# Minibinder variants against a Burkholderia Panacea domain protein

The target is the antitoxin SocA-like Panacea domain-containing protein from the Burkholderia cepacia complex.

Target sequence: MFPHLYNARKALDATAYLMNQAGGAMRLTVLERLLYLAERESFKSSGLPLTGDNLVSFENGPALWHTHQRLVGEVPDWRSLMSNLPDRYVAMRQKLMPEKWEPYFERHTVLSRADVNVLQSVWGDYGELPVPRLIEAVQSECKEWDPASDETTISHKQLFRALEFSPAEIEGVLIQLEEIDSLNQLTAESAS

Starting binder sequence: SSDDDDESAADLAVLRQLLDEAEDSGDEDIVFAAIAIFMLMKRRGFPPDEDTRERLRELLLSFRENNPDFDYYVDEFYKAEEEDEQ

Computed backbone of the complex, before any changes:
């Protein structure tokens, strides 16, 4: 419901952050679960999105939709930055080499300090879990996920209920998201 | 555990595929991906077998001859091998 909420540059930087923690490559399913958990944690801790992506239920777990499209190559925006490897692994290409990435985060990233704190927390809690343990943790924690779903949208309202926000908190966050979406729309129209 | 064995077998299969592809194509991004999978395996405590590690070593040294950016990856490879010996 928020067509202008997605911030693709923050999504890229968050993805690169997690992949750098992993050493440059990781399983796609792990990366997608960690990104979803980071979006979820951002809402939980501050009421603000990390990426502003749409939330979806896949058979194997929840994910971020527009980010997924870029990771699997359906949207070509990240083809020069990342590659899809056999057996659904994903890797950063050489120009995002780990040695060059730390100075990038210090000087040029669009991630706020709060965004980095969320990513650090998610990596610390989940980033080194065995894949089956990560999958179990996500399926246990994310009550908004529907395992019977075939690419069904998870509404932000469903997420906030699963996070146990009160009805007043839910309404307040939704109003805030609408305001961000409207501002982003105005910015996009001005730049075009 | 059997979960760890399954993950290590999957990682090893991908690493071997990448080594095959890098040896055939000479694609530097594939070599980078191979070292990244190797590092993943090392961090999880399931390093690849000696023959696979030797293939990666030879490939890295070959690419370094023509691209000094690979000095970083050669150094990281040898650091990882030394840590296992301790």
């Amino acid at each position: 419901m928020f067509p202008h909420l997605y911030n693709a540059r923050k999504a890229l930087d968050a993805t690169a952050y997690l992949m750098n923690q992993a050493g440059g490559a990781m399983r796609l399913t792990v990366l997608e679960r960690l990104l979803y958990l980071a979006e979820r944690e951002s809402f939980k801790s501050s009421g603000l999105p990390l990426t502003g992506d749409n939330l979806v239920s896949f058979e194997n777990g929840p994910a971020l939709w527009h980010t997924h499209q870029r990771l699997v190559g359906e949207v070509p925006d990240w083809r020069s930055l990342m590659s899809n490897l056999p057996d659904r692994y994903v890797a950063m290409r050489q120009k995002l080499m780990p040695e060059k990435w730390e100075p990038y985060f210090e000087r040029h990233t669009v991630l706020s300090r709060a965004d980095v704190n969320v990513l650090q927390s998610v990596w610390g809690d989940y980033g080194e879990l065995p894949v089956p343990r990560l999958i179990e943790a996500v399926q246990s924690e994310c009550k908004e996920w529907d395992p019977a779903s075939d690419e069904t949208t998870i509404s932000h309202k469903q997420l906030f209920r699963a996070l146990e926000f009160s009805p007043a908190e839910i309404e307040g966050v939704l109003i805030q998201l609408e305001e961000i979406d409207s501002l982003n729309q105005l910015t996009a129209e001005s730049a075009s | 555990s059997s979960d760890d064995d399954d993950e290590s077998a999957a990682d090893l299969a991908v690493l071997r595929q990448l080594l095959d592809e890098a040896e055939d194509s000479g694609d530097e991004d594939i070599v980078f991906a191979a070292i990244a999978i190797f590092m993943l395996m090392k961090r999880r405590g399931f390093p690849p077998d000696e023959d696979t590690r030797e293939r990666l070593r030879e490939l890295l040294l070959s690419f370094r001859e023509n691209n000094p950016d690979f000095d970083y990856y050669v150094d990281e490879f040898y650091k990882a091998e030394e840590e296992d010996e301790q």

All structures here are computed rather than measured, so every effect on binding should be read as a prediction.

1. The first variant changes binder aspartate 29 to lysine. Asp29, in helix 2, forms a salt bridge with target Arg93 and a hydrogen bond to the backbone of target Gln94. The variant ranks far worse than the starting design, which remains the parent sequence. No reliable bound structure emerges, probably because lysine puts a positive charge beside the arginine.

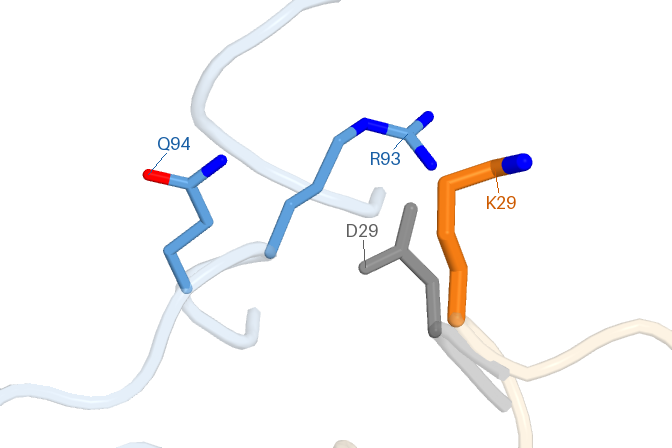
Binder aspartate 29 to lysine near target Arg93 and Gln94, with the old side chain gray, the new one orange and target residues blue. Here and below, any dashes link polar atoms that lie close in one sampled model; the text goes by what most predictions agree on, which may be fewer bonds.

2. Two changes fall in binder helix 1: aspartate 4 to glutamate and glutamine 17 to methionine. Asp4 grazes target Pro130, and Gln17 rests on target Pro86. The pair is expected to reduce affinity and is dropped. The binder's placement becomes uncertain, and neither change can be singled out.

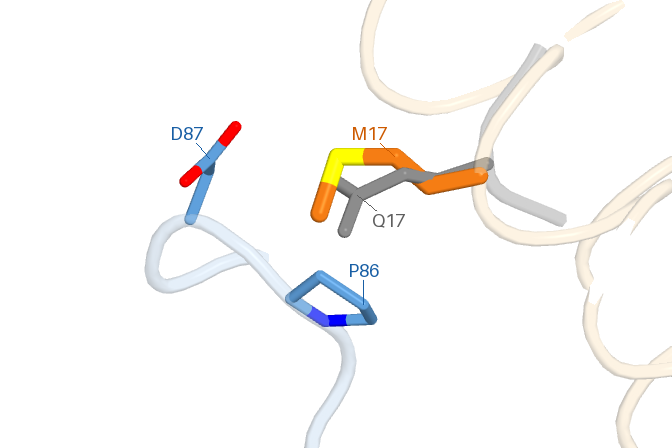
Binder glutamine 17 to methionine, with target Pro86 and Asp87.

3. This variant changes binder glutamate 7 to aspartate, phenylalanine 32 to valine, isoleucine 37 to methionine and tyrosine 72 to aspartate. Glu7, in helix 1, lies against target Arg27 and Val131, with hydrogen bonds to both. In helix 2, Phe32 meets target Gln94 and Met97, and Ile37 meets target Tyr89. Tyr72, in helix 4, leans on target Glu99. The combination ranks far worse and is discarded, with no dependable complex to inspect. Disturbed packing may contribute, as may an acid placed near Glu99.

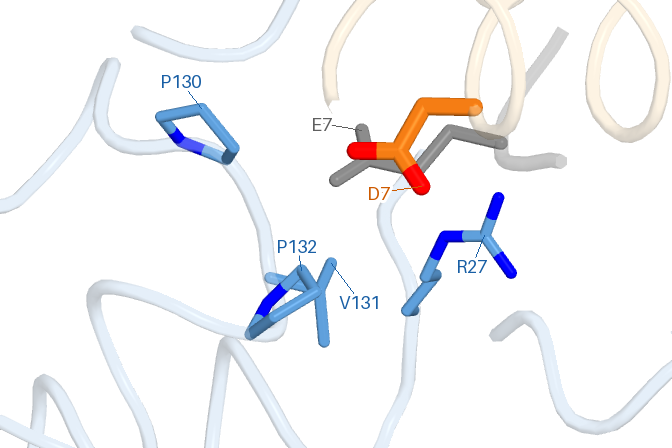
Binder glutamate 7 to aspartate, with target Arg27, Pro130, Val131 and Pro132.

4. In binder helix 1, alanine 13, which has no steady target contact, changes to asparagine. This is expected to enhance affinity, and the variant becomes the parent sequence. Asn13 hydrogen-bonds to target Asp87. The likely benefit is that an amide can donate to a carboxylate, which alanine's methyl group cannot.

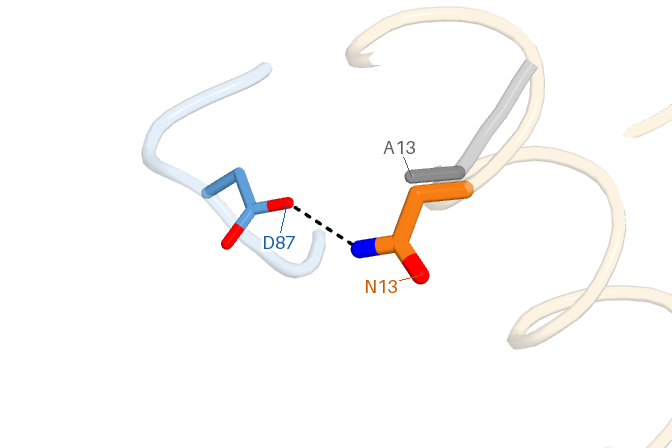
Binder alanine 13 to asparagine, with target Asp87.

5. Binder glutamate 7 changes to alanine and phenylalanine 32 to tryptophan. Glu7 hydrogen-bonds to target Arg27 and the Val131 backbone, while Phe32 sits against target Gln94. A large reduction in affinity is expected, so the parent sequence stays. The model finds no convincing binding mode. Alanine lacks the carboxylate and tryptophan may be too bulky, but the effects cannot be separated.

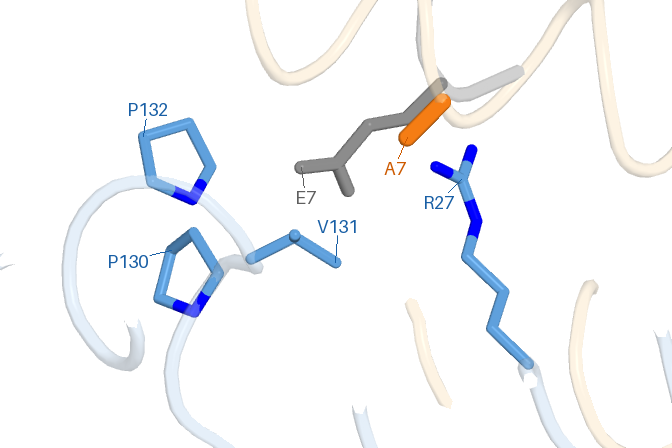
Binder glutamate 7 to alanine, with target Arg27, Pro130, Val131 and Pro132.

6. Binder glutamate 7 changes to aspartate on its own, shortening the side chain that lies by target Arg27 and Val131. The variant ranks worse and is not kept. Asp7 preserves the hydrogen bonds and even adds a salt bridge with Arg27, so the contacts do not explain the result.

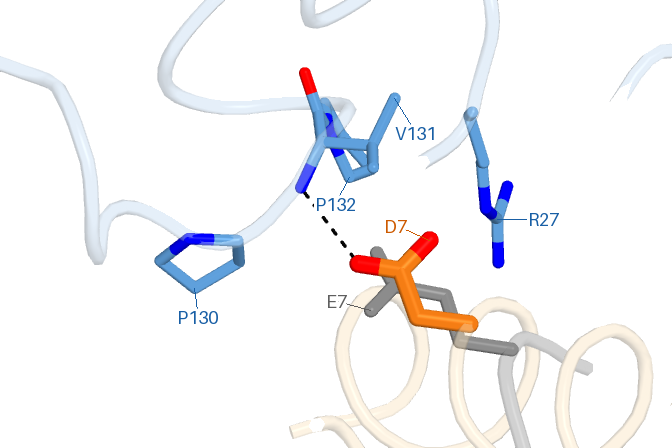
Binder glutamate 7 to aspartate, beside target Arg27 and Pro130 to Pro132.

7. The binder changes are alanine 10 to lysine, alanine 33 to leucine, arginine 44 to lysine and aspartate 69 to proline. Ala10, in helix 1, brushes target Arg27 and Tyr89. In helix 2, Ala33 fits against target Leu85, and Arg44 lies near the like-charged target Arg27. Asp69, in helix 4, hydrogen-bonds to target Gln94 and pairs with target Lys100, close to the acidic Glu99. The variant ranks far worse and is set aside. Its placement is unreliable, and plausible causes include a new positive charge near Arg27, crowding at Leu85 and a proline that removes a salt bridge.

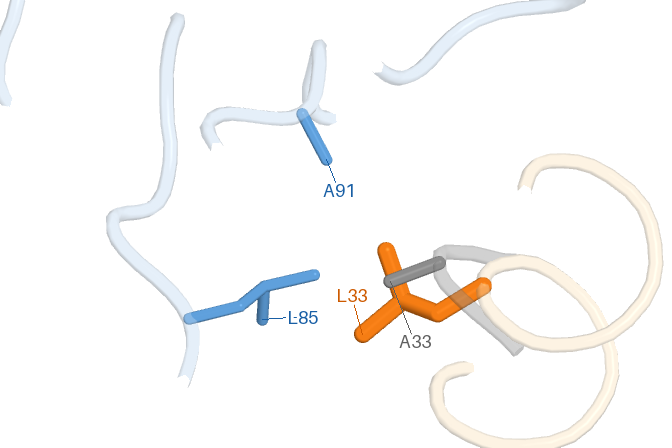
Binder alanine 33 to leucine, with target Leu85 and Ala91.

8. In binder helix 2, phenylalanine 32 changes to methionine and alanine 36 to proline. Phe32 touches target Gln94, and Ala36 lies on target Gly24 and Ala25. Together they are expected to reduce affinity sharply, and neither is retained. No trustworthy complex is predicted. Proline is the likelier culprit, since it breaks backbone hydrogen bonding within a helix, but it is not tested alone.

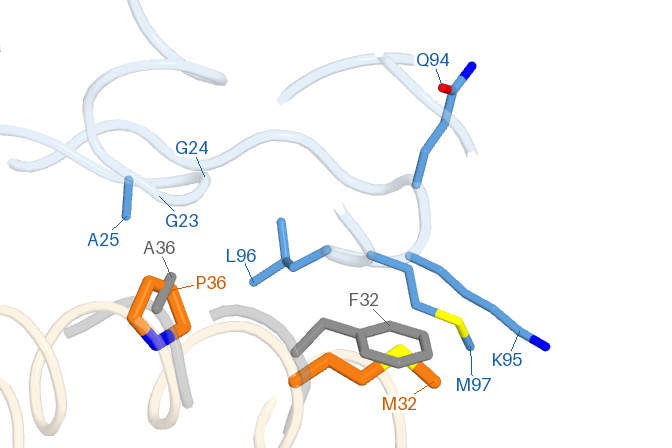
Binder alanine 36 to proline and phenylalanine 32 to methionine, with target Gly23 to Ala25 and Gln94 to Met97.

9. Binder arginine 43, in helix 2, changes to isoleucine. The arginine rests on target Ala22 and hydrogen-bonds to its backbone. The variant ranks far worse, leaving the parent sequence in place. With no clear bound structure, one can only infer that a branched, nonpolar side chain suits this stretch of target backbone poorly.

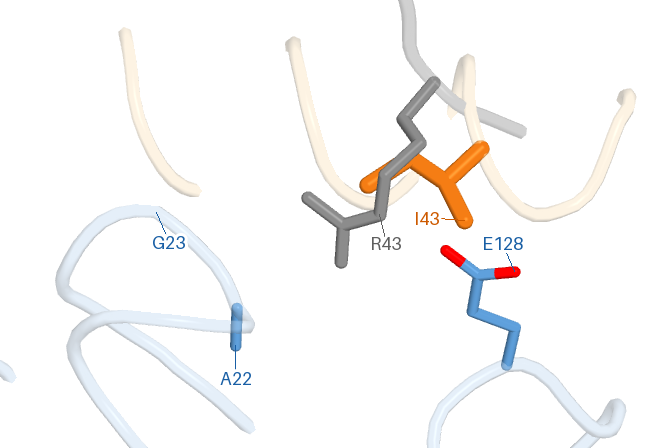
Binder arginine 43 to isoleucine, with target Ala22, Gly23 and Glu128.

10. Binder phenylalanine 32, which contacts target Gln94, changes to valine alone. The variant ranks about level with the parent sequence and does not replace it. Val32 touches both target Gln94 and Met97, suggesting that a smaller hydrophobic group is enough here. This change alone therefore seems unlikely to explain variant 3.

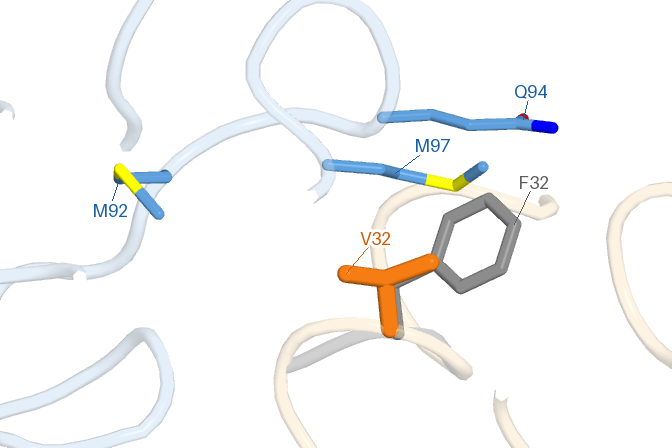
Binder phenylalanine 32 to valine, with target Met92, Gln94 and Met97.

11. Binder asparagine 67 changes to threonine and aspartate 69 to tyrosine. Asn67, in a loop, only just reaches target Gln94, while Asp69 hydrogen-bonds to it and forms a salt bridge with target Lys100. The pair ranks worse and is dropped. Thr67 makes no steady contact, and Tyr69 lies against target Gln94, Met97 and Lys100. The added packing may not make up for the lost polar bonds, though the threonine could also matter.

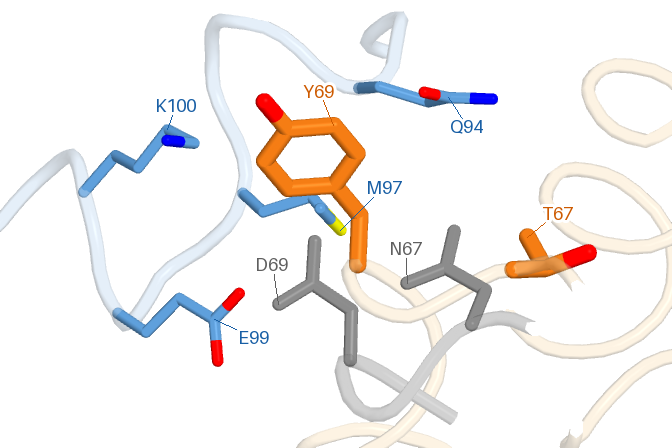
Binder aspartate 69 to tyrosine and asparagine 67 to threonine, with target Gln94, Met97, Glu99 and Lys100.

12. This variant changes binder aspartate 4 to arginine, glutamate 7 to aspartate, serine 25 to threonine and alanine 36 to phenylalanine. Asp4 and Ser25, both in helix 1, have no steady target contact. Glu7 bonds to target Arg27 and Val131, and Ala36 meets target Gly24 and Ala25. The set is expected to enhance affinity, and all four changes enter the parent sequence. Phe36 keeps the alanine's contacts and extends to target Met97. Asp7 forms a salt bridge with target Arg27, Arg4 grazes target Pro130, and Thr25 stays clear of the target. Elsewhere, binder Gln17 gains a hydrogen bond to target Asp87, while binder Asp29 loses its bond to target Gln94. The ring's wider nonpolar packing is a plausible source of the gain, but is not isolated. Since Asp7 alone ranks worse, it may be a passenger or depend on the other changes.

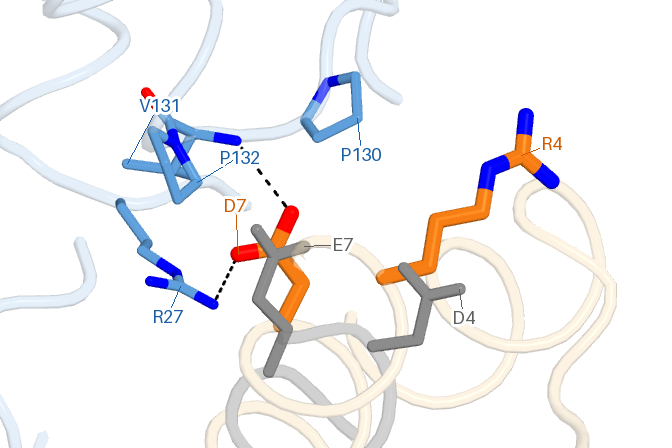
Binder glutamate 7 to aspartate and aspartate 4 to arginine, with target Arg27, Pro130, Val131 and Pro132.

13. Binder aspartate 3 changes to glutamate and proline 47 to leucine. Asp3, in helix 1, lies against target Pro130, Pro132 and Arg133, while Pro47 is in a loop with no steady target contact. The variant ranks better and becomes the parent sequence. Glu3 keeps the packing and adds a salt bridge with Arg133, and binder Arg4 now hydrogen-bonds to the backbone of target Glu128. Glutamate's longer reach may be what helps, although an indirect effect of Leu47, also without steady contact, cannot be excluded.

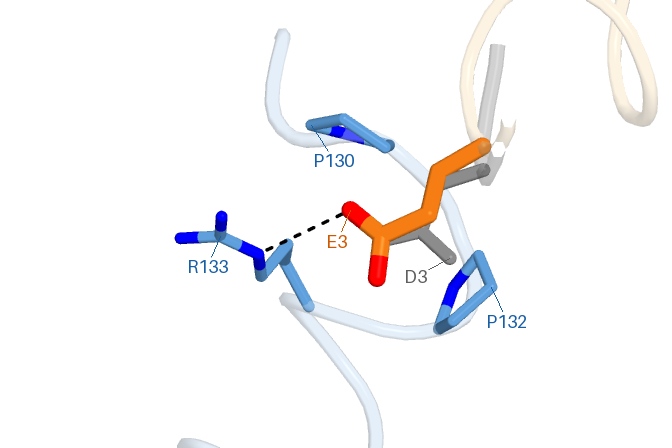
Binder aspartate 3 to glutamate, with target Pro130, Pro132 and Arg133.

14. In binder helix 2, leucine 40 changes to alanine and arginine 43 to lysine. Leu40 skims target Ala22, Ala25, Met26 and Tyr89. Arg43 rests on target Ala22 and, in this parent sequence, hydrogen-bonds to the backbone of target Gln21. Little effect on affinity is expected, and the pair is not adopted. Ala40 still brushes Ala22 and Ala25, and Lys43 lies on target Ala22 and Gly23 without the hydrogen bond. Neither the leucine's bulk nor that bond appears essential.

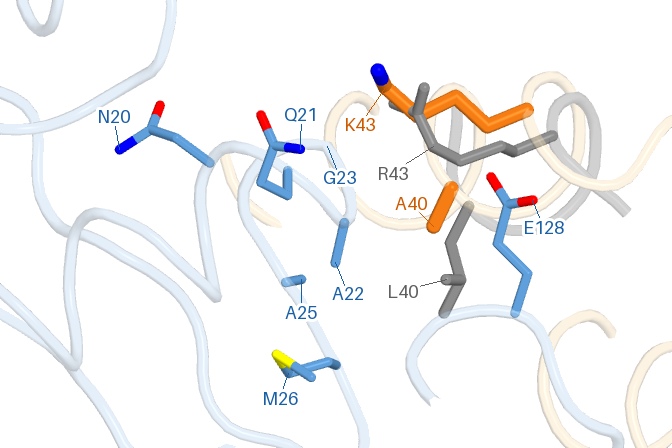
Binder arginine 43 to lysine and leucine 40 to alanine, with target Gln21, Ala22, Gly23, Ala25 and Met26.

15. Binder alanine 33, which sits against target Leu85, changes to isoleucine. Affinity is expected to fall steeply, and the change is rejected. The binder no longer has a well-defined position on the target. The space probably admits only a small side chain, a reading that also fits the leucine in variant 7.

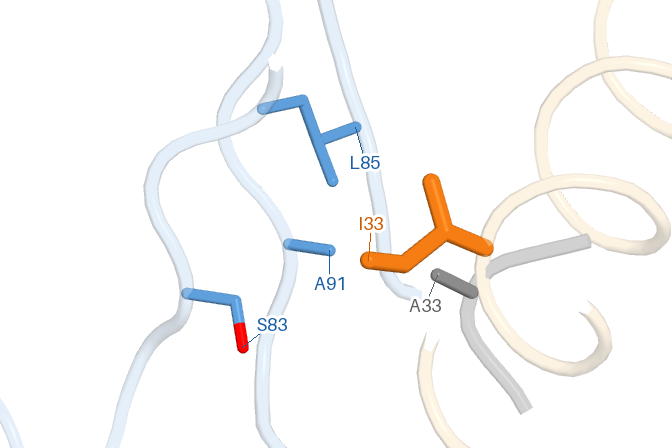
Binder alanine 33 to isoleucine, with target Ser83, Leu85 and Ala91.

16. Binder arginine 43, which contacts target Ala22 and the Gln21 backbone, changes to lysine alone. The ranking is essentially unchanged, as is the parent sequence. Lys43 reproduces both the packing and the hydrogen bond, so another long, flexible donor seems to serve equally well.

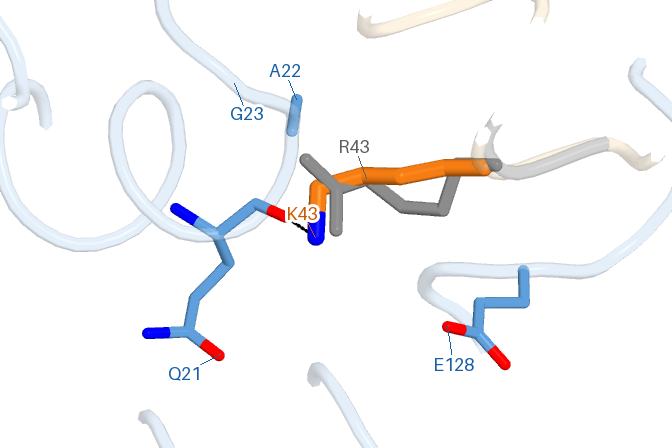
Binder arginine 43 to lysine, with target Gln21, Ala22, Gly23 and Glu128.

17. Binder arginine 4 and phenylalanine 36 each change to alanine. Arg4 touches target Pro130 and bonds to the Glu128 backbone, and Phe36 spans target Gly24, Ala25, Met97 and Pro98. The variant ranks worse and is not carried forward. Ala4 loses contact with the target, and Ala36 reaches only Gly24 and Ala25. Binder Glu3, Phe32 and Arg43 also lose contacts, with target Pro130, Met97 and Gln21 respectively. At least one of the two large side chains probably supports the interface.

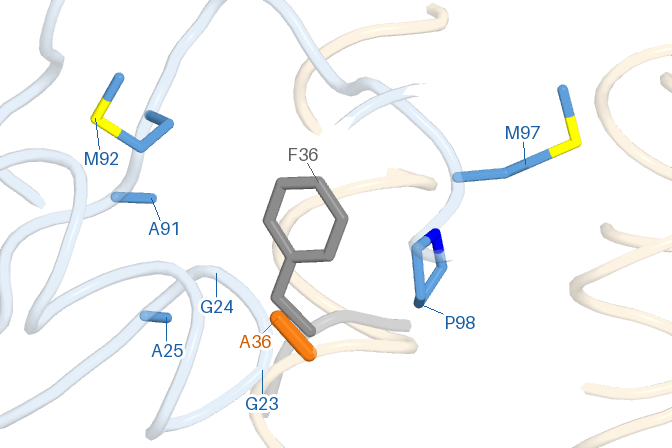
Binder phenylalanine 36 to alanine, with target Gly24, Ala25, Met97 and Pro98.

18. Binder arginine 43 changes to glutamine, removing the charge beside target Gln21 and Ala22. The variant ranks about the same, and the parent sequence stands. Gln43 keeps the hydrogen bond to the Gln21 backbone but no longer rests on Ala22, and the backbone of binder Asp7 gains a bond to target Arg27. With lysine and glutamine tolerated and isoleucine not, this position seems to need a flexible polar side chain, charged or neutral.

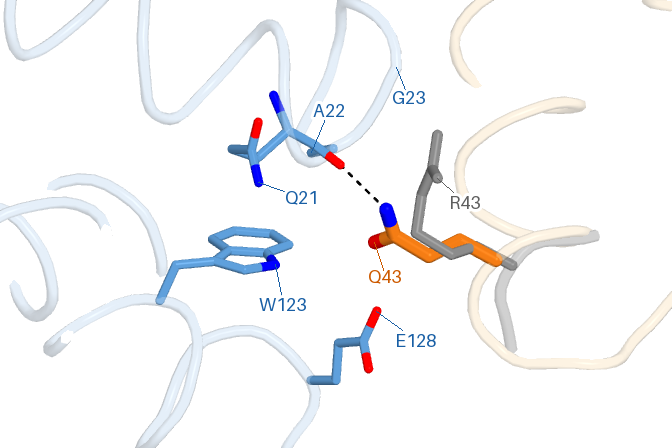
Binder arginine 43 to glutamine, with target Gln21, Ala22, Gly23 and Glu128.

The best design overall is variant 13, which ranks far better than the start and has a confidently predicted interface. Its new residues are Glu3, Arg4, Asp7, Asn13, Thr25, Phe36 and Leu47.

Final binder sequence: SSERDDDSAADLNVLRQLLDEAEDTGDEDIVFAAIFIFMLMKRRGFLPDEDTRERLRELLLSFRENNPDFDYYVDEFYKAEEEDEQ

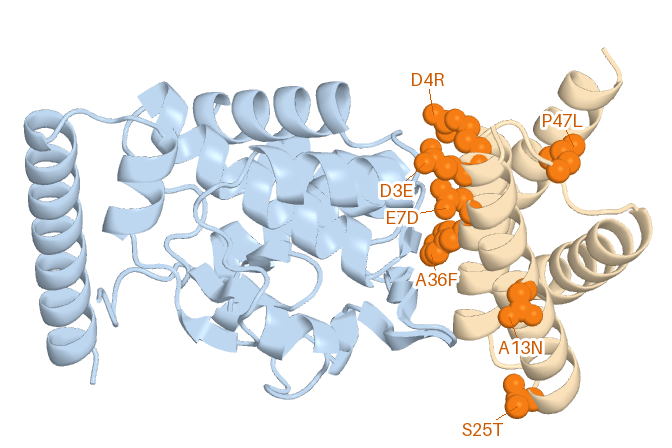
The final complex, with the target pale blue, the binder pale orange and side chains that differ from the start as orange spheres.

The predictions favor a binder that meets this target mainly through helices 1 and 2. On helix 1, the favored design has glutamate at position 3 to reach target Arg133, arginine at 4 by the target Glu128 backbone and an acid at 7 by target Val131, although none of these is shown to help alone. The clearest single gain is an amide at binder position 13 facing target Asp87. Binder Asp11, Val14, Gln17 and Leu18 complete this face against target Leu85, Pro86, Asp87 and Tyr89.

On helix 2, the predictions favor an acid at binder position 29 for target Arg93, a hydrophobic residue at 32, alanine at 33 against target Leu85 and a flexible polar residue at 43. Phenylalanine at 36, bridging target Gly24 and Ala25 to Met97 and Pro98, looks useful, as does the helix 4 aspartate at 69 for target Lys100, though both are tested only in combination. The predictions argue against a positive charge at binder position 29, bulk at 33, a branched nonpolar residue at 43 and, less directly, proline within the contacting helices.